# Shaping a minibinder against Ag85B

A lone tryptophan stands out among the prolines, leucines and valines of a largely hydrophobic site on the diacylglycerol acyltransferase/mycolyltransferase Ag85B from Thermomonosporaceae. That site is the target of an 84-residue minibinder. Nothing here is measured in the laboratory: all structures and all changes in binding are computed predictions.

Target sequence: MSVEVLDDERAGERLRILTVRADSVPGEELRVQVLLPRGWSPNASRTWPLVTLHHGGLDDCTSWTRCTDLERLSRDDDVLIVMPDGGRAGGYTNWRRGPQWQTFHVRDVYRLMRDRYRAGSARAVAGVSGGGYGALLSAALAPGAFRAVAALSAPCSIRTPVTMVGLLAATGLAGRVNPLRMWGLPIVQDRHWRASDPLYLAPRLRGTRLHLSAGLTGRPGPLDPPDAPWSPANLAEPAVRSTVGPFLRRLRAHRIPYTTHLYRDGTHSWPYWERELHRAWPLLMRSVSA

Starting binder sequence: GDDDTDSVTFLEGNVRLVVIVATKRDGRHLLIMILSIDYRRFSGRRRVFRIKLVFKLTRREAQLVRRAIRRVRREQRRERRRRR

The predicted pose of the binder on its target:
């Protein structure tokens, strides 16, 4: 059943890096980073709330500690933080023909954290870009499992021309697999795409605290080098931003509350995601506190 | 033409997506998706970003895509008439 721990490396005072195999994502050794709260013990008589952080596409579980000040940000918070691999192009979803990433993240990683690290039932999830999509999808497909979601620069729908092509391209380039195995043929098998679409699933987020952030333009902003060149990669942020408006309208139509930080200039990159994590952090901490 | 094709175009603001199913003379069935984004560079000059994806389809998959494309085109024509 489900997850085998192959290695548990101390990578810092509070940081563990696990290597695991999971039946849900067969044939791969996956990594899971864990940040421990101060005073954590495997023999404690208590449990700790769990915050899951999902990385973006073409990246891995180390991105949060490598690209942000997360360890310092969280040093006084009484929570476990788990940062699992989502694969370079895993899509944070149960593929129709392939790996079951949603099952891995929502069930298997949670059970691992419960059984090995004393995680309790209070959970929140956040993510950047594709990981922000994964955070929204996780909460929508497992209602009640997460008290809060923070989605940073996240595509809130996979069913727009830009996000559909972008996700298929990213999966095809990075994954060395047929991306049509994920959700099936676009247009034809739309019911499967809808079933993995946070915009479509938005009513299922009732009862979950929601925070969304995104830039408008994708142009270099205050956290970019002064002479940062423009490139087509700058289009990623307006692409995901274009899904946020419709998503918020659907939340409002269903009377689901949310908070946002919608800014103008800024690239689709970690300096902004670090800033936005800091802005979302109080909501995440409040959501899992007793 | 020389290739048996069906296509449909989606327009959303500055974004165009053309979805094409083609059967080549050598028997291959392809799904082709062409995304074009008309944007303004940092310098103010207009540019078009374009990406083309090509996927091999089975014969069955191609039949399904052709039917779906034709259905979407009919829906698009009906929507245009209602707006008149």
């Amino acid at each position: 059943m489900s997850v085998e721990v192959l290695d548990d490396e101390r990578a810092g005072e509070r940081l563990r890096i696990l290597t695991v195999r999971a039946d849900s994502v067969p044939g791969e050794e996956l990594r899971v980073q864990v940040l421990l709260p101060r005073g954590w013990s495997p023999n404690a008589s208590r449990t700790w709330p769990l915050v899951t952080l999902h990385h973006g596409g073409l990246d891995d579980c180390t991105s949060w500690t490598r690209c942000t000040d997360l360890e310092r940000l969280s040093r006084d918070d009484d929570v476990l933080i788990v940062m699992p691999d989502g694969g370079r192009a895993g899509g944070y979803t149960n593929w129709r023909r392939g790996p079951q990433w949603q099952t891995f993240h929502v069930r298997d990683v949670y059970r691992l954290m419960r059984d090995r690290y004393r995680a309790g039932s209070a959970r929140a999830v956040a993510g950047v870009s594709g990981g922000g999509y994964g955070a929204l999808l996780s909460a929508a497909l497992a209602p009640g499992a997460f008290r809060a979601v923070a989605a940073l620069s996240a595509p809130c729908s996979i069913r727009t021309p830009v996000t559909m092509v972008g996700l298929l391209a990213a999966t095809g380039l990075a994954g060395r697999v047929n991306p049509l195995r994920m959700w099936g043929l676009p247009i034809v098998q739309d019911r499967h795409w809808r079933a993995s679409d946070p915009l479509y699933l938005a009513p299922r987020l009732r009862g979950t605290r929601l925070h969304l952030s995104a830039g408008l333009t994708g142009r270099p902003g205050p956290l970019d080098p002064p002479d940062a060149p423009w490139s087509p990669a700058n289009l990623a942020e307006p692409a995901v931003r274009s899904t946020v408006g419709p998503f918020l309208r659907r939340l409002r139509a269903h009377r689901i509350p949310y908070t946002t930080h919608l800014y103008r200039d800024g690239t689709h990159s970690w300096p902004y995601w670090e800033r936005e994590l800091h802005r979302a952090w109080p909501l995440l901490m409040r959501s899992v506190s007793a | 033409g020389d290739d048996d094709t069906d296509s449909v175009t989606f327009l959303e603001g500055n974004v165009r997506l053309v979805v094409i199913v083609a059967t080549k003379r050598d028997g291959r069935h392809l799904l082709i998706m062409i995304l074009s984004i008309d944007y303004r560079r940092f310098s103010g000059r207009r540019r078009v970003f374009r990406i083309k994806l090509v996927f091999k389809l089975t014969r069955r998959e191609a039949q399904l895509v052709r039917r779906a494309i034709r259905r979407v085109r009919r829906e698009q024509r009906r929507e245009r008439r209602r707006r008149r």

The binder lays four strands and part of a helix across the site. Each round mutates the working design, meaning the best design so far. Residue numbers up to 84 refer to the binder, and higher ones to the target.

## Round 1: L31M, F49L and F55E

Do L31M, F49L and F55E undermine what the starting design already does well?

Result: Yes, they are predicted to undermine it severely. Beforehand, binder F55 on strand 4 rests against target L168, P179 and L180, F49 meets P232 and L235, and L31 grazes P186. The variant has no reliable bound arrangement. Putting glutamate's charge on a nonpolar patch is a plausible cause, but no mutation is isolated. All three are dropped.

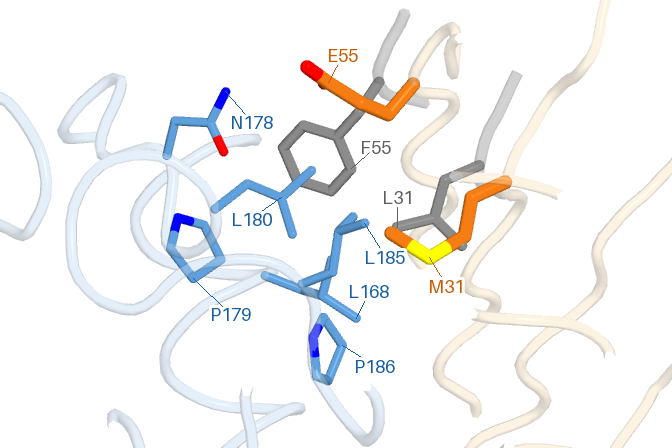
Binder F55E and L31M near target L168, P179, L180 and P186, with old side chains gray, new ones orange and target residues blue. In every panel, a dashed line is a polar contact in that particular model; the text goes by what most predictions agree on, which may be fewer bonds.

## Round 2: E12I, M33L and L57V

Do E12I, M33L and L57V strengthen binding to the target?

Result: No, predicted binding gets much weaker. Binder M33 on strand 3 ordinarily lies among target M164, L168 and P186, while E12 meets P161 and L57 brushes L180 and L185. The mutant cannot be placed with confidence. Branched leucine may fit less well than flexible methionine, though either accompanying change could be responsible. The starting design stays.

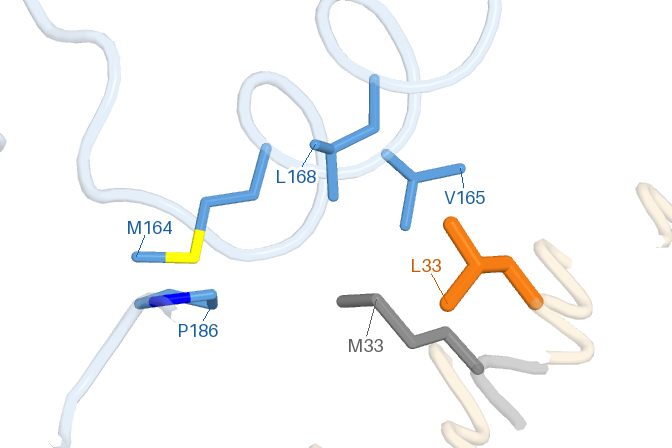
Binder M33L beside target M164, V165, L168 and P186.

## Round 3: L17I, L31V and F55L

Is the variant with L17I, L31V and F55L a gain or a loss for binding?

Result: Seemingly a loss, and a large one in the prediction. Binder L17 on strand 2 normally touches target P161 and V165, L31 skims P186, and F55 covers the patch around L180. No convincing complex emerges after the mutations. All three remain hydrophobic, which suggests that shape matters at one or more of these positions. None is kept.

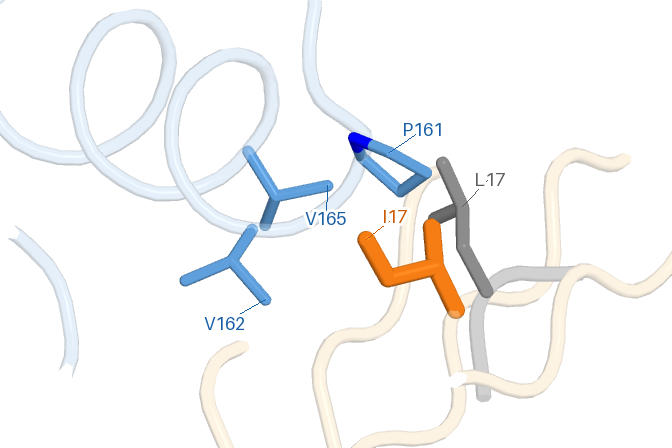
Binder L17I beside target P161, V162 and V165.

## Round 4: L17A

Does L17A weaken or strengthen binding?

Result: It weakens predicted binding greatly. The binder's leucine reaches P161 and V165 on a target helix, whereas the alanine variant finds no dependable position. Alanine's methyl group is probably too short to fill the space between strand and helix. L17 remains.

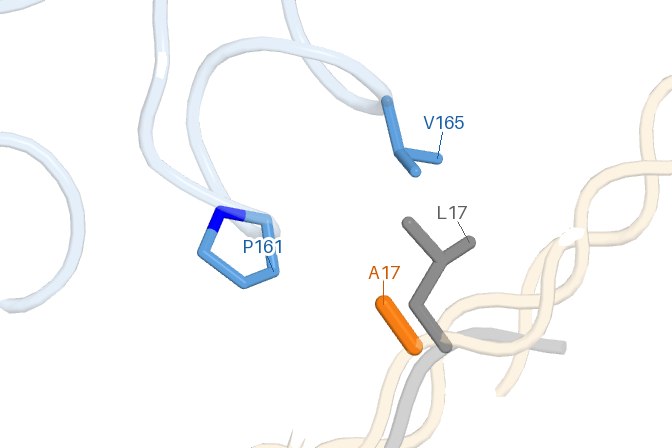
Binder L17A facing target P161 and V165.

## Round 5: L53A

If L53A were made, would binding suffer?

Result: Yes, binding is expected to suffer badly. From strand 4, binder L53 presses against target V165, L168 and A169. With alanine there, the binder's placement becomes uncertain. As at position 17, trimming a leucine likely leaves a gap against this helix. L53 is retained.

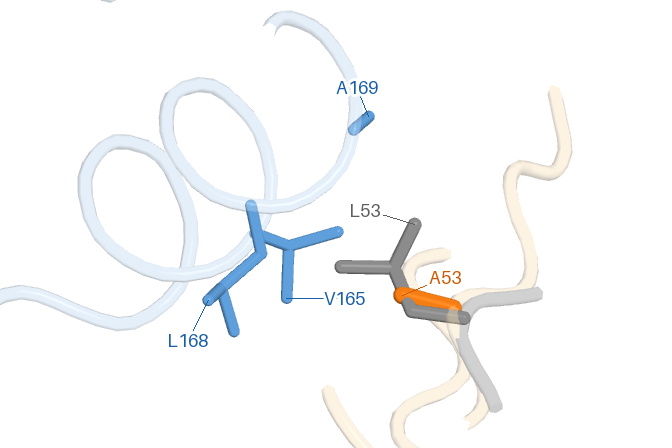
Binder L53A facing target V165, L168 and A169.

## Round 6: M33T

Does M33T undermine what the working design does well?

Result: Yes, it sharply undermines modelled binding. Binder M33 spans target M164 and L168 in the helix and P186 in a loop, and the threonine variant yields no trustworthy complex. Threonine is shorter, branched and polar. A preference for a long, flexible, nonpolar chain would fit both this outcome and the round containing M33L. Methionine stays.

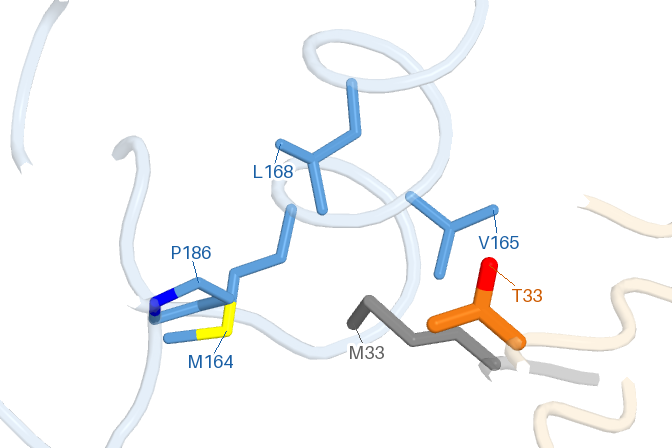
Binder M33T among target M164, V165, L168 and P186.

## Round 7: V19I, L31N and F55Y

Do V19I, L31N and F55Y strengthen binding?

Result: No, computed binding gets far weaker. Originally, binder V19 touches target I187, L31 lies at the edge of P186, and F55 meets L168, P179 and L180. The variant's own contacts cannot be reliably assigned. Asparagine and tyrosine bring polar groups toward nonpolar surfaces, which may be costly, but their effects are not separated. The set is discarded.

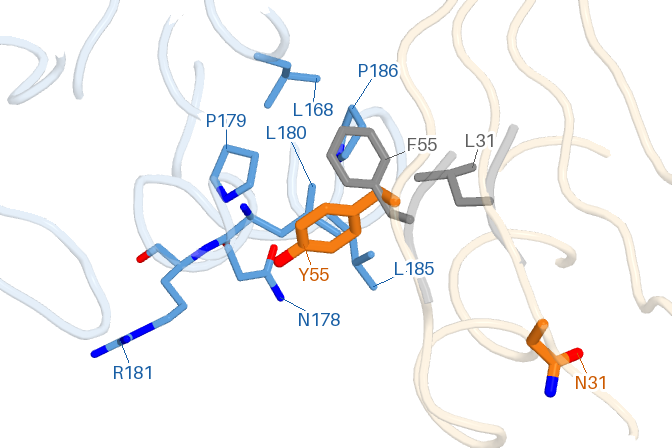
Binder F55Y and L31N, with the variant laid onto the earlier design's pose, near target L168, P179, L180 and P186.

## Round 8: F42W

Is F42W a gain or a loss for binding?

Result: Seemingly a gain, according to the prediction. In a binder loop, F42 lies against target R219 and W230. Tryptophan keeps those partners, reaches P220, P229 and N234, and forms a hydrogen bond to the backbone of A228. Its larger ring system carries an NH donor that phenylalanine lacks. These features may help, although new contacts alone do not establish the cause. F42W enters the working design.

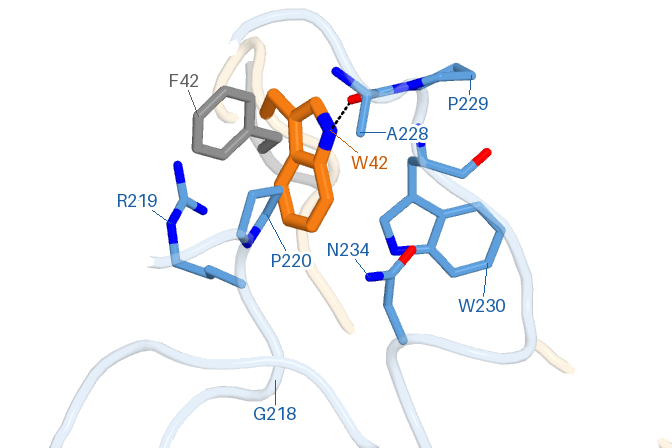
Binder F42W among target R219, P220, A228, P229, W230 and N234.

## Round 9: V19I, S36D and I69F

Do V19I, S36D and I69F weaken or strengthen binding?

Result: Together they strengthen predicted binding. On strand 2, binder I19 meets target I187 as valine does, but with a slightly larger hydrophobic side chain. Positions 36 and 69 make no lasting target contact before or after.

Elsewhere, the backbone of binder R41 gains a hydrogen bond to target R219. W42 now leans on T217 and bonds to its backbone, giving up P220, A228 and N234. No single mutation can be credited, and all three are carried forward.

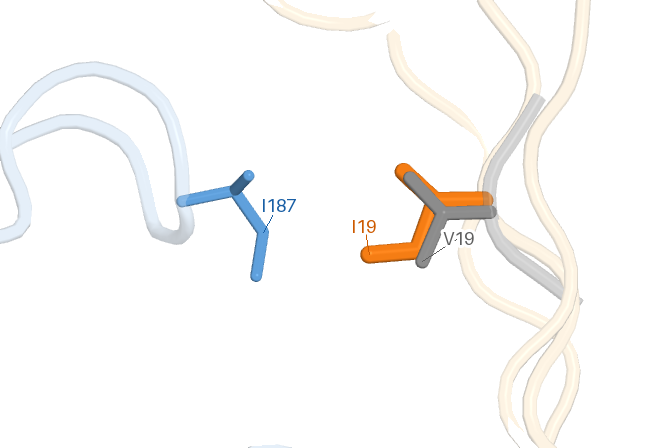
Binder V19I beside target I187.

## Round 10: F55H

If F55H were made, would binding suffer?

Result: Yes, modelled binding would suffer greatly. Binder H55 still reaches target P179 and L180 but loses phenylalanine's contact with L168. Histidine is smaller and more polar, so a ring alone seems insufficient for this hydrophobic patch. The working design keeps F55.

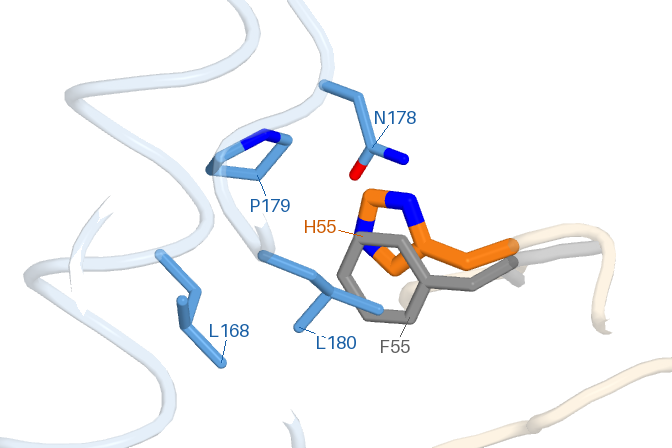
Binder F55H near target L168, N178, P179 and L180.

## Round 11: W42H

Does W42H undermine what the working design does well?

Result: No, it is predicted to keep pace. Binder W42 contacts target T217, R219 and W230, whereas histidine holds no stable contact. The backbone hydrogen bond from R41 to R219 also disappears, while binder V15 picks up target V162. The contacts do not explain the even outcome, and they caution against treating tryptophan's interactions as essential. With no improvement, W42 stays.

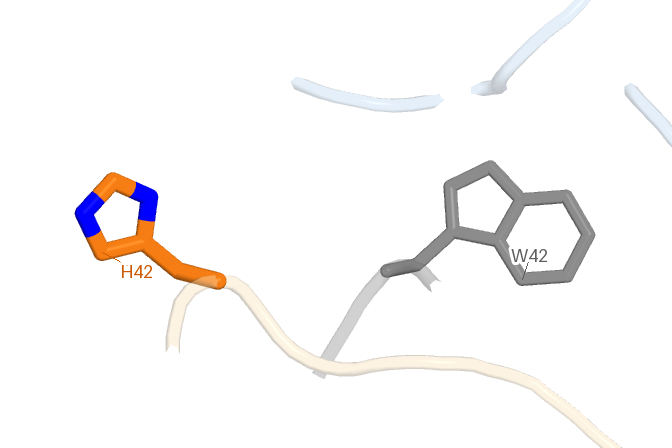
Binder W42H, with the old binder laid onto the new pose and no target residue close enough to be drawn.

## Round 12: L35D, R41F and L64Y

Do L35D, R41F and L64Y strengthen binding?

Result: No, expected binding gets much weaker. On strand 3, binder L35 covers target P161, V162 and V165, but aspartate retains only V165. F41 merely brushes R219, without the earlier backbone hydrogen bond. In the binder's helix, Y64 settles against L180, replacing leucine's faint touch on V188.

Binder V15 and V65 gain contacts, but L17 loses target V165, and F55 loses L168 and L180. A charge against the hydrophobic helix is a likely culprit, though it is not tested alone. None is adopted.

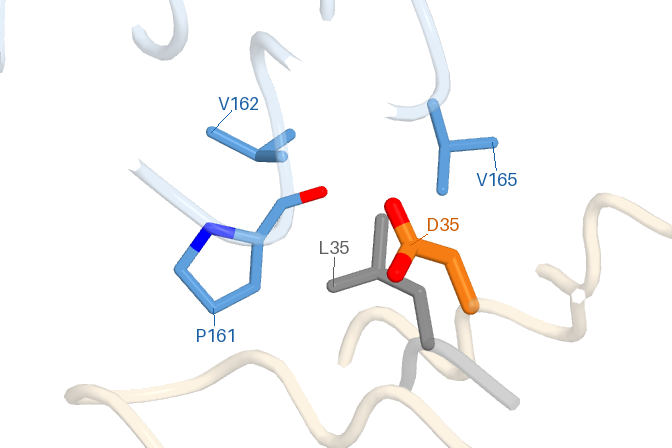
Binder L35D facing target P161, V162 and V165.

## Round 13: K24L, F49L and Q63R

Are K24L, F49L and Q63R a gain or a loss for binding?

Result: Seemingly neither; the prediction is a wash. On strand 4, binder L49 keeps target L235 but loses phenylalanine's contact with P232. Positions 24 and 63 have no persistent target partner in either form. Leucine appears tolerable at position 49 here, hinting that the other mutations account for the loss in round 1. The working design is unchanged.

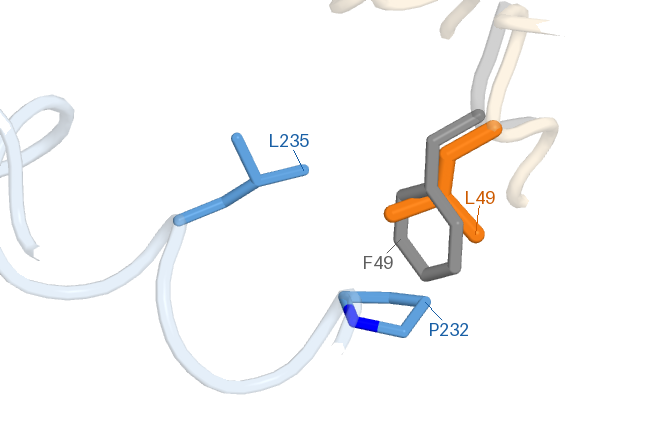
Binder F49L beside target P232 and L235.

## Round 14: E12I, L31E and Y39L

Do E12I, L31E and Y39L weaken or strengthen binding?

Result: They weaken computed binding drastically. In the working design, Y39 on strand 3 sits against target W230 and L235, E12 meets P161, and L31 grazes L185 and P186. The variant has no well-defined bound position. Losing an aromatic partner for W230 or adding charge at position 31 could hurt. So could E12I, which also appears in round 2 but never alone. All three are rejected.

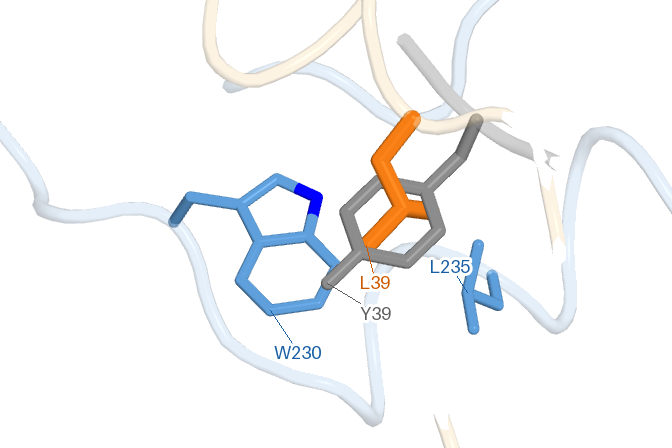
Binder Y39L beside target W230 and L235.

## Round 15: D38T, R47Q and V65S

If D38T, R47Q and V65S were made, would binding suffer?

Result: No, predicted binding would actually improve. Binder positions 38 and 47 lack consistent target contacts before and after. In the binder's helix, V65 rests on target V188, while the smaller, polar serine only skims L185 and V188.

The mutated positions' contacts therefore do not explain the gain, which may be indirect. Binder M33 adds target V165, and W42 leaves T217 to recover P220 and the hydrogen bond to A228's backbone. R41 loses its backbone bond to R219. All three mutations join the working design.

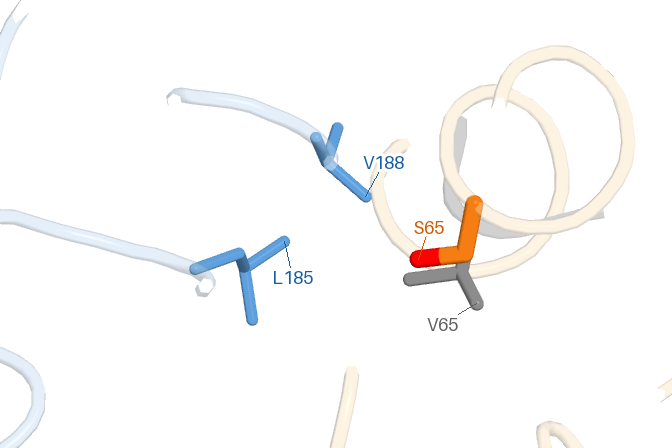
Binder V65S near target L185 and V188.

## Round 16: F55A

Does F55A undermine what the working design does well?

Result: Yes, it undermines predicted binding. Binder F55 now meets target P179 and L180, and alanine keeps only L180. L53 also loses V165 and A169, and I37 loses L235. New contact between L31 and L180 and a backbone hydrogen bond from K56 to N178 apparently fail to compensate.

The setback is milder than with histidine, perhaps because a gap costs less here than a polar group, though the two are tried in different working designs. F55 stays.

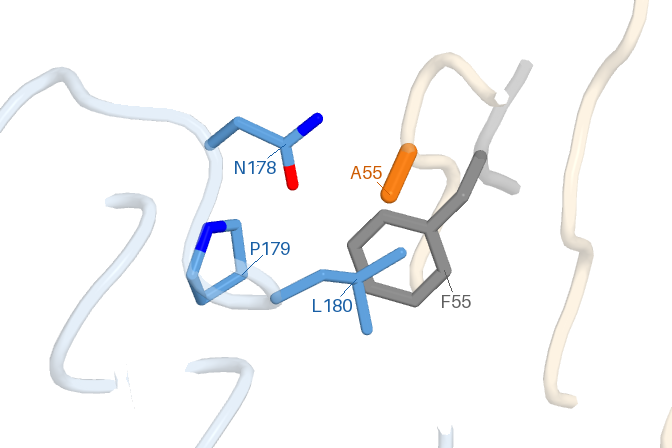
Binder F55A near target N178, P179 and L180.

## The resulting design

The best design overall comes from round 15 and carries V19I, S36D, D38T, F42W, R47Q, V65S and I69F. It is predicted to bind far better than the starting design, with a confidently modelled interface.

Final binder sequence: GDDDTDSVTFLEGNVRLVIIVATKRDGRHLLIMILDITYRRWSGRRQVFRIKLVFKLTRREAQLSRRAFRRVRREQRRERRRRR

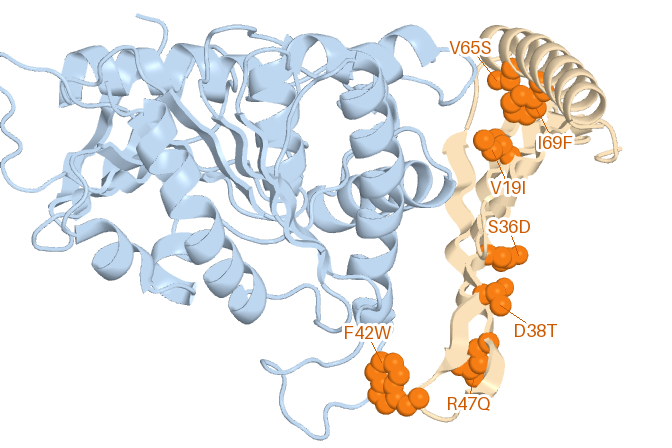
The whole final complex, with the target pale blue, the binder pale orange and side chains that differ from the start as orange spheres.

## What this target wants from a binder

The predictions favor a hydrophobic sheet face fitted to the target's helical stretch from P161 to A169. Single mutations support leucine at binder positions 17 and 53, long and flexible methionine at 33, and phenylalanine at 55 against target P179 and L180. Leucine at 35 and an aromatic Y39 beside target W230 also appear favored, though that evidence comes from combined mutations.

Other positions allow more freedom. Tryptophan at binder position 42 is predicted to outperform phenylalanine near target R219 and W230, yet histidine keeps pace with it. Position 49 seems to accept leucine, position 19 isoleucine, and position 65 a small polar serine.

The predictions argue against trimming the central side chains to alanine or pointing polar and charged groups into the nonpolar patches they cover. Even swaps between hydrophobic residues deserve caution there, since shape seems to matter along with chemistry.